The starting design is a 72-residue minibinder that rests its second and third helices against the alpha subunit of protein farnesyltransferase/geranylgeranyltransferase type-1 from Neoptera. Every structure and binding verdict here comes from prediction rather than measurement.

Target sequence: MNTQKNYQVWHHRRVVVEWLNDPEDELNITAEVLEIDAKNYHAWQHRQWVVHTFGLFENELDYVTKLLNEDVRNNSAWNQRYFVLSNISNFTANLIEKEIVYTISKIISVTKNESSWNYLRGLLLHSEHGLNHPITIKFCEELYDSGHRSPYLLAFLVDHAEEMIEKGDINKIKFLNLSLKLCKELGEEHDTIRQEYWKYLAKRIKESAQE

Starting design: MRFLRQFLDPDKTEEESDLLFDRYGSEIIFNTGQLIEDFLDGVDPDDPEDRELERRFYRFLESFRRWRRRRR

Co-folded model of the target and the binder:
Amino acid sequence: MNTQKNYQVWHHRRVVVEWLNDPEDELNITAEVLEIDAKNYHAWQHRQWVVHTFGLFENELDYVTKLLNEDVRNNSAWNQRYFVLSNISNFTANLIEKEIVYTISKIISVTKNESSWNYLRGLLLHSEHGLNHPITIKFCEELYDSGHRSPYLLAFLVDHAEEMIEKGDINKIKFLNLSLKLCKELGEEHDTIRQEYWKYLAKRIKESAQE
Amino acid sequence: MRFLRQFLDPDKTEEESDLLFDRYGSEIIFNTGQLIEDFLDGVDPDDPEDRELERRFYRFLESFRRWRRRRR
């Protein structure tokens, strides 16, 4: 089967690289495969293994940035960006802020790009502020006030509102009302494919508030 | 997909879910769209077993959102 053959080919390469202790060609070979099929799971898995095993992180961020400049919708490149940063840094507040600004610039260029919004959420997992990070919230509020209604912005604002409710913010009633309003807007207009999920989440948010 | 199956096991405890989320949380965040697409490609909405699997998938998403909120 093609999946088994692809696994066996990449496994053989790994064995040879381990035996020779020589990764010289592997970044070029994976890059060539990824140029043809940007989502090739086996090529990314092998590339990550090589970069991690041989400590080749410095040039990998440049490679990822190049890929994102070529196609900001390349989710595998966003995932690889996180992989690199998580291995060479401790996610200091300064790094998180710089990455938020970078990510926001990419969101502005393509506002309906789920990958950029997901990367933003991943960064904020390491922030003491979480989804309440001042730069992020200011950006989201300005984007919303400008009339922007992408499902990714609205979903982020629902997540933010839920975090404020859970935290016990003094304005939790405001955030409850906002979250329910946005779930309704998402399910009825802006993300109708997932309408049943937004109804489910709204029900769960109401139930949690009555506790 | 094999990765997702760990999270959809009906016998898994909340503690076991939290351990999996601790290990794989960033991977879930970065691949949410692909996970949803792979899941939807694998289910028949007219099959009762697949409707139950869909409910488990929604619980997985909700559990992940709760885990994310708790880890601050």

On binder helix 2, F30 lies against target Y82, N118 and Y119. On helix 3, Y58 and L61 meet target Y197, E62 forms a salt bridge with target R204, and several arginines face the target's acidic D159, E162 and E163. Each variant is built on the incumbent, the best design so far.

The first variant, I36T with E62D, appears to improve predicted binding greatly, and it becomes the incumbent. On helix 2, T36 keeps isoleucine's contact with target R194 using a smaller, more polar side chain. On helix 3, the shorter D62 retains the salt bridge to target R204 and touches Y200 instead of hydrogen bonding to it. Binder L40 also gains contact with target I193. Either mutation, or both, could account for the gain.

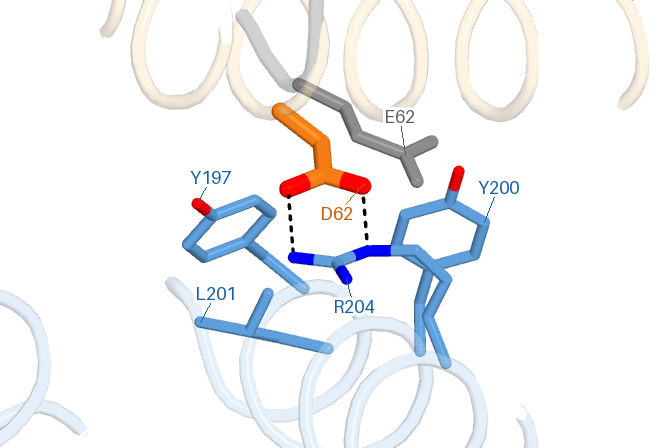
E62D beside target Y197, Y200, L201 and R204, with the old side chain gray, the new one orange and target residues blue. Only one of the repeated predictions is pictured each time, with dashes for its possible hydrogen bonds; a bond that most other predictions lack is treated as absent in the text.

Against the target, the L40H and R68N variant is predicted to perform worse than the incumbent. On helix 2, H40 only grazes target I193, where leucine made a nonpolar contact. On helix 3, N68 stays against target L125 and removes a positive charge near target R121. The lost leucine packing may outweigh that relief, though the two effects are not separated.

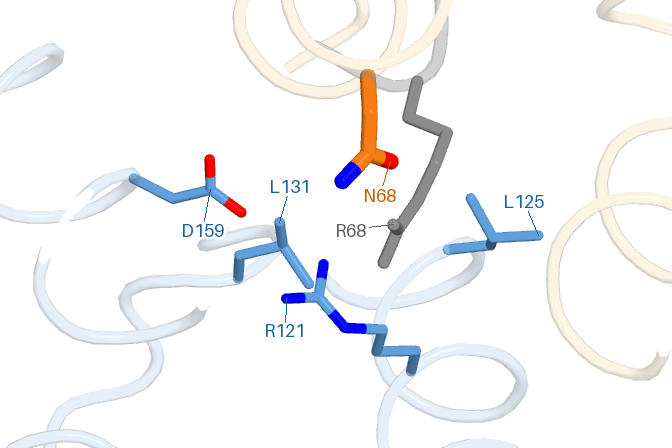
R68N with target R121, L125, L131 and D159.

T32I vs. the incumbent: stronger in prediction, and carried forward. This helix 2 position sits at the fringe of the interface, where threonine brushes target E114 and R194 and isoleucine brushes E114 and N118. Such slight contacts do not explain the gain, although isoleucine's greater preference for helices might contribute.

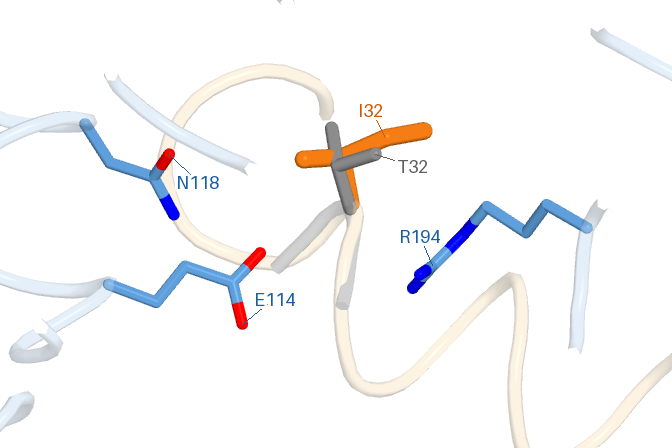
T32I near target E114, N118 and R194.

As a result of L61I and D62A, both on helix 3, predicted affinity decreases sharply. I61 still lies against target Y197, but A62 gives up the salt bridge to target R204 and hardly reaches Y200. The missing charge pair is a likely cause, though the altered branching at position 61 may share the blame.

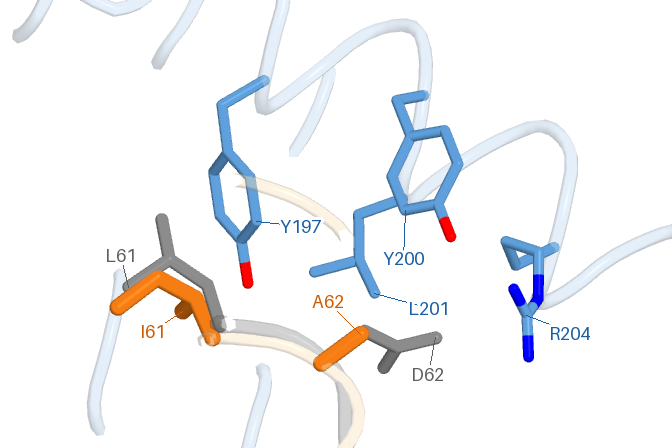
D62A and L61I with target Y197, Y200, L201 and R204.

If R68M goes ahead, the incumbent is expected to be outperformed, so the mutation is kept. Arginine at this helix 3 site presses against target R121, bringing like charges together. Methionine keeps the contact with target L125 through a flexible, uncharged side chain, and binder W67 now reaches L125 too. Shedding repulsion while preserving nonpolar packing plausibly explains the gain.

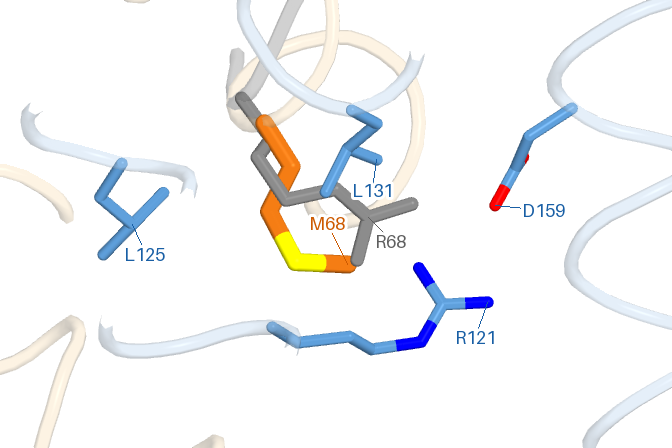
R68M beside target R121, L125, L131 and D159.

F30Y appears to impair predicted binding severely. On helix 2, F30 nestles among target W78, N79, Y82 and Y119, with a backbone hydrogen bond to N75. Tyrosine keeps all of these except the W78 contact. Since it adds only a hydroxyl, the site probably lacks either the room or a suitable partner for that polar group.

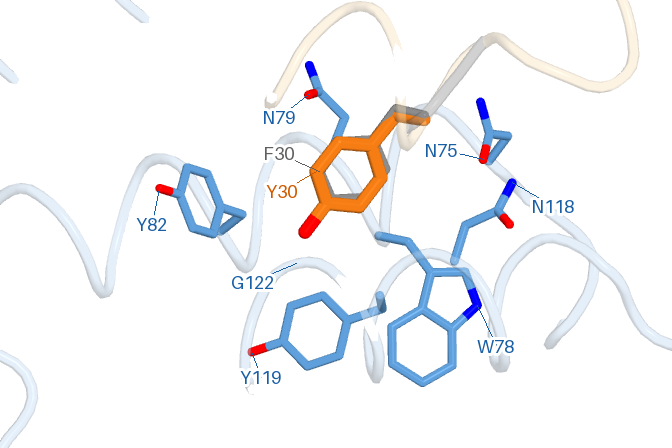
F30Y among target N75, W78, N79, Y82 and Y119.

Against the target, the R65L variant is modelled as performing on par with the incumbent, which stays. From helix 3, R65 forms salt bridges with target D159 and E162 and a hydrogen bond with Y197, but also sits near the positive R204. Leucine simply rests against D159. Lost attraction and relieved repulsion may roughly cancel.

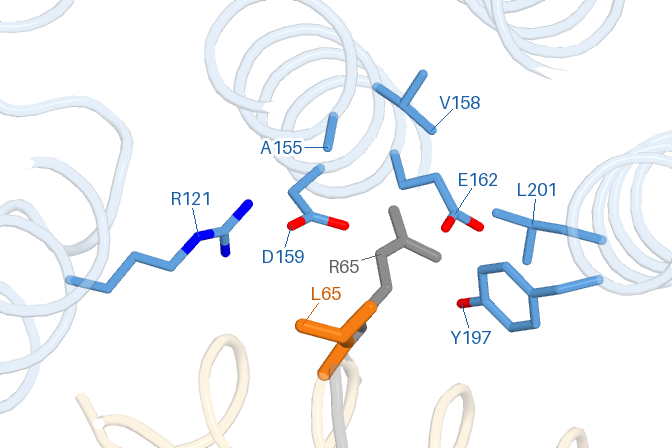
R65L with target D159, E162, Y197 and L201.

G33H vs. the incumbent: weaker, by prediction. Glycine on helix 2 makes a backbone hydrogen bond to target E114, whereas histidine lies against E114 and hydrogen bonds to both it and target R194. The added contacts do not explain the decline; perhaps having no side chain lets the helix approach more comfortably.

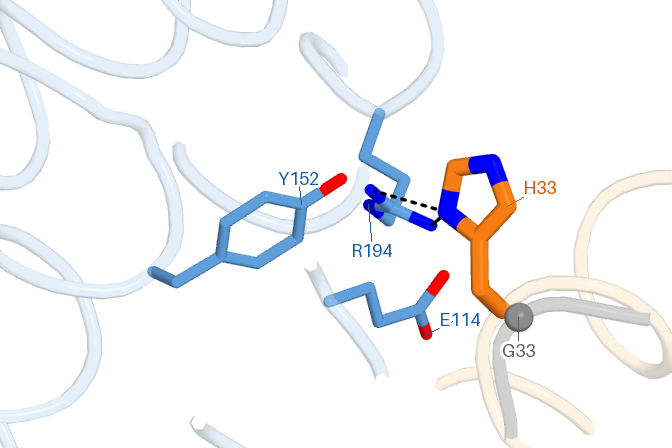
G33H near target E114, Y152 and R194.

As a result of R72P, computed affinity holds, and the incumbent is unchanged. The binder's last residue, in a loop, trades a salt bridge with target E163 for glancing contacts with target L125 through E128. A charge pair at a potentially mobile chain end seems to be worth little.

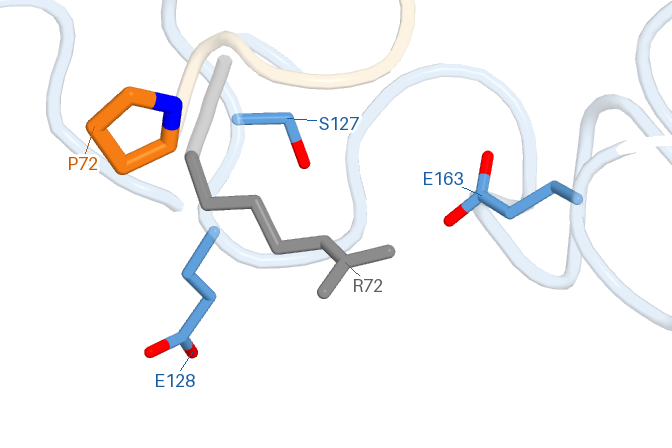
R72P beside target S127, E128 and E163.

If R69H goes ahead, the incumbent is predicted to be merely matched, so R69 stays. Histidine on helix 3 keeps a contact with target E162 but loses arginine's salt bridges to D159, E162 and E166, along with its repulsion from target R204. Surface salt bridges compete with water, which may be why losing them makes so little difference.

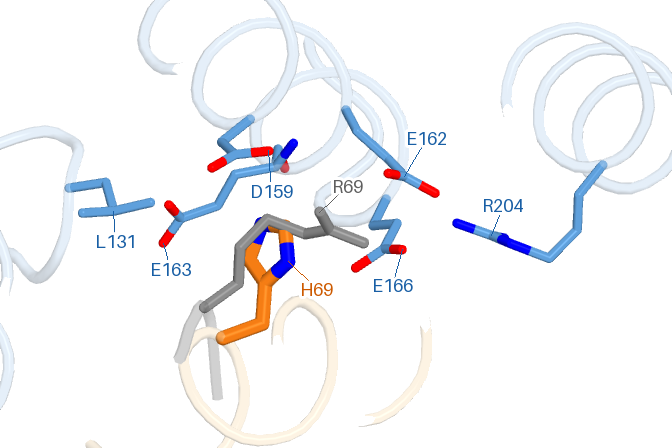
R69H with target D159, E162, E163, E166 and R204.

R59Q appears to have no real effect on predicted binding and is not adopted. Both arginine and glutamine lean on target Y200 from helix 3, suggesting that this contact does not need a positive charge.

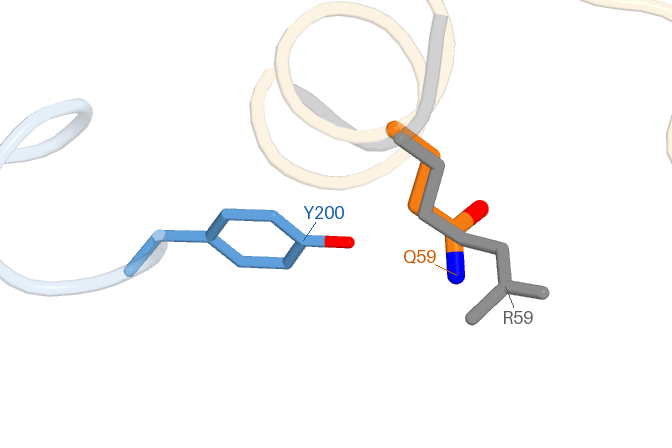
R59Q next to target Y200.

Against the target, the D62K variant is predicted to perform far worse than the incumbent. Lysine replaces the salt bridge to target R204 with a like charge close by, and the contact with target Y200 goes too. With no second mutation involved, this points to position 62 as sensitive, most likely because of its pairing with R204.

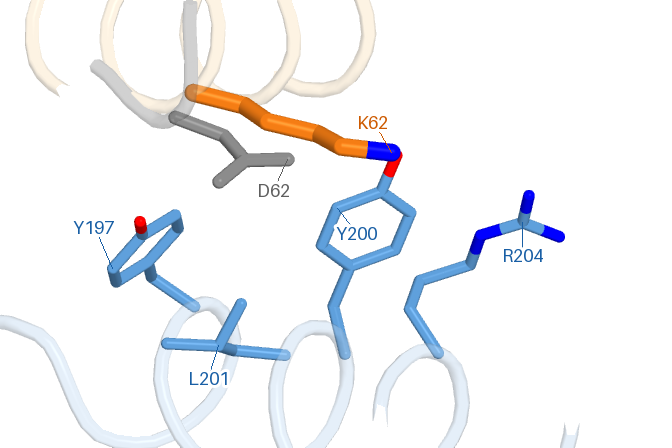
D62K with target Y197, Y200, L201 and R204.

M68I with R69Y vs. the incumbent: equivalent in prediction, and neither is retained. I68 contacts target L125 as methionine does. Y69 exchanges arginine's salt bridges for packing against target L131, E162, E163 and E166 and a hydrogen bond to E166, while binder R70 picks up a salt bridge to E166. Both sites seem tolerant, although opposing effects could be cancelling.

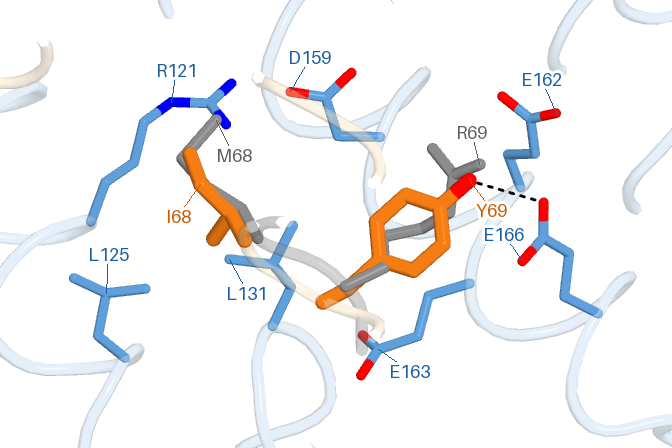
R69Y and M68I among target L125, L131, E162, E163 and E166.

As a result of D62Q, modelled affinity decreases. Glutamine touches target Y200 and hydrogen bonds to it, but a neutral amide cannot form the salt bridge with target R204. The drop is smaller than with lysine, consistent with removal of the negative charge costing less than its reversal.

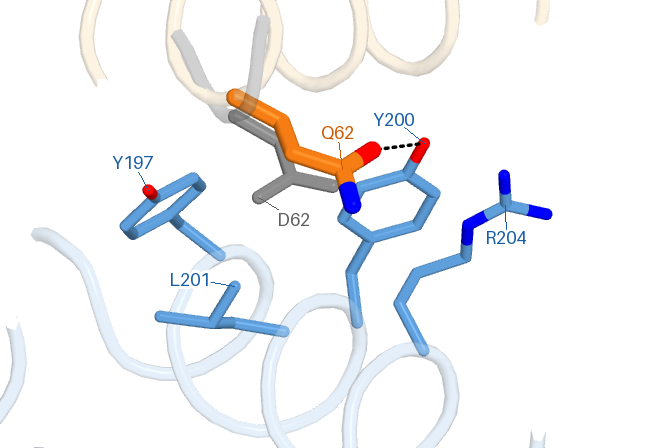
D62Q beside target Y197, Y200, L201 and R204.

If Y58F goes ahead, the incumbent is expected to be outperformed as a binder, and this variant takes its place. Both rings reach from helix 3 to target E196, Y197 and Y200. Tyrosine's hydroxyl makes no hydrogen bond to the target, so removing it may make the ring easier to bury. Neighbouring contacts also shift, with binder R65 gaining target L201 and losing its hydrogen bond to Y197.

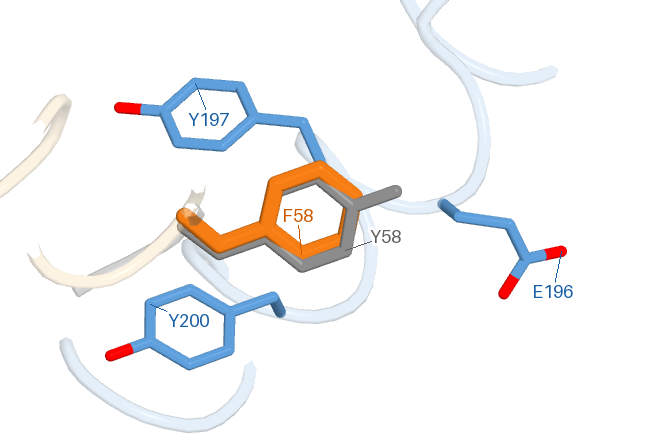
Y58F with target E196, Y197 and Y200.

F58I with D62V appears to impair predicted binding, leaving the incumbent in place. I58 touches the same target residues as phenylalanine, though without a flat aromatic face. V62 lies against target Y197 and Y200 but loses the salt bridge to R204. That loss fits the other results at position 62, while the cost of removing the ring remains unresolved.

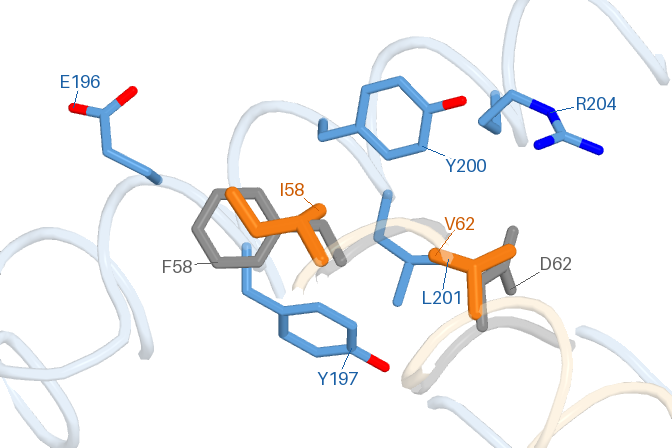
F58I and D62V near target E196, Y197, Y200, L201 and R204.

The best design overall carries T32I, I36T, Y58F, E62D and R68M. It is predicted to bind far better than the starting design, with a confidently modelled interface.

Final design: MRFLRQFLDPDKTEEESDLLFDRYGSEIIFNIGQLTEDFLDGVDPDDPEDRELERRFFRFLDSFRRWMRRRR

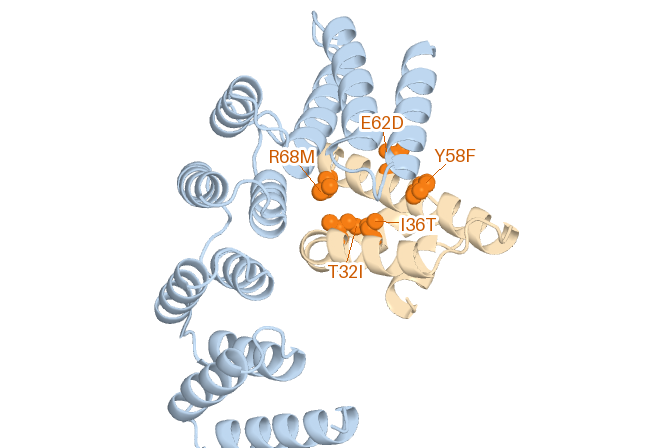
The final complex, with the target pale blue, the binder pale orange and side chains that differ from the start as orange spheres.

The predictions favor a binder that grips this target with two helices. On helix 2, they prefer phenylalanine to tyrosine at 30, among target W78, N79, Y82 and Y119, and glycine to histidine at 33, beside target E114. Isoleucine beats threonine at 32 for reasons the contacts leave open, and T36, against target R194, is never tested alone.

On helix 3, they favor an acidic residue at 62 to pair with target R204, phenylalanine at 58 against target Y197 and Y200 with binder L61 alongside, and an uncharged, nonpolar side chain such as methionine at 68 against target L125. The binder's arginines at 59, 65, 69 and 72 each tolerate the replacements tried, even where salt bridges are lost. The things to avoid are a neutral or especially a positive residue at 62, arginine at 68 beside target R121, a ring hydroxyl at 30 or 58, and probably bulk at 33.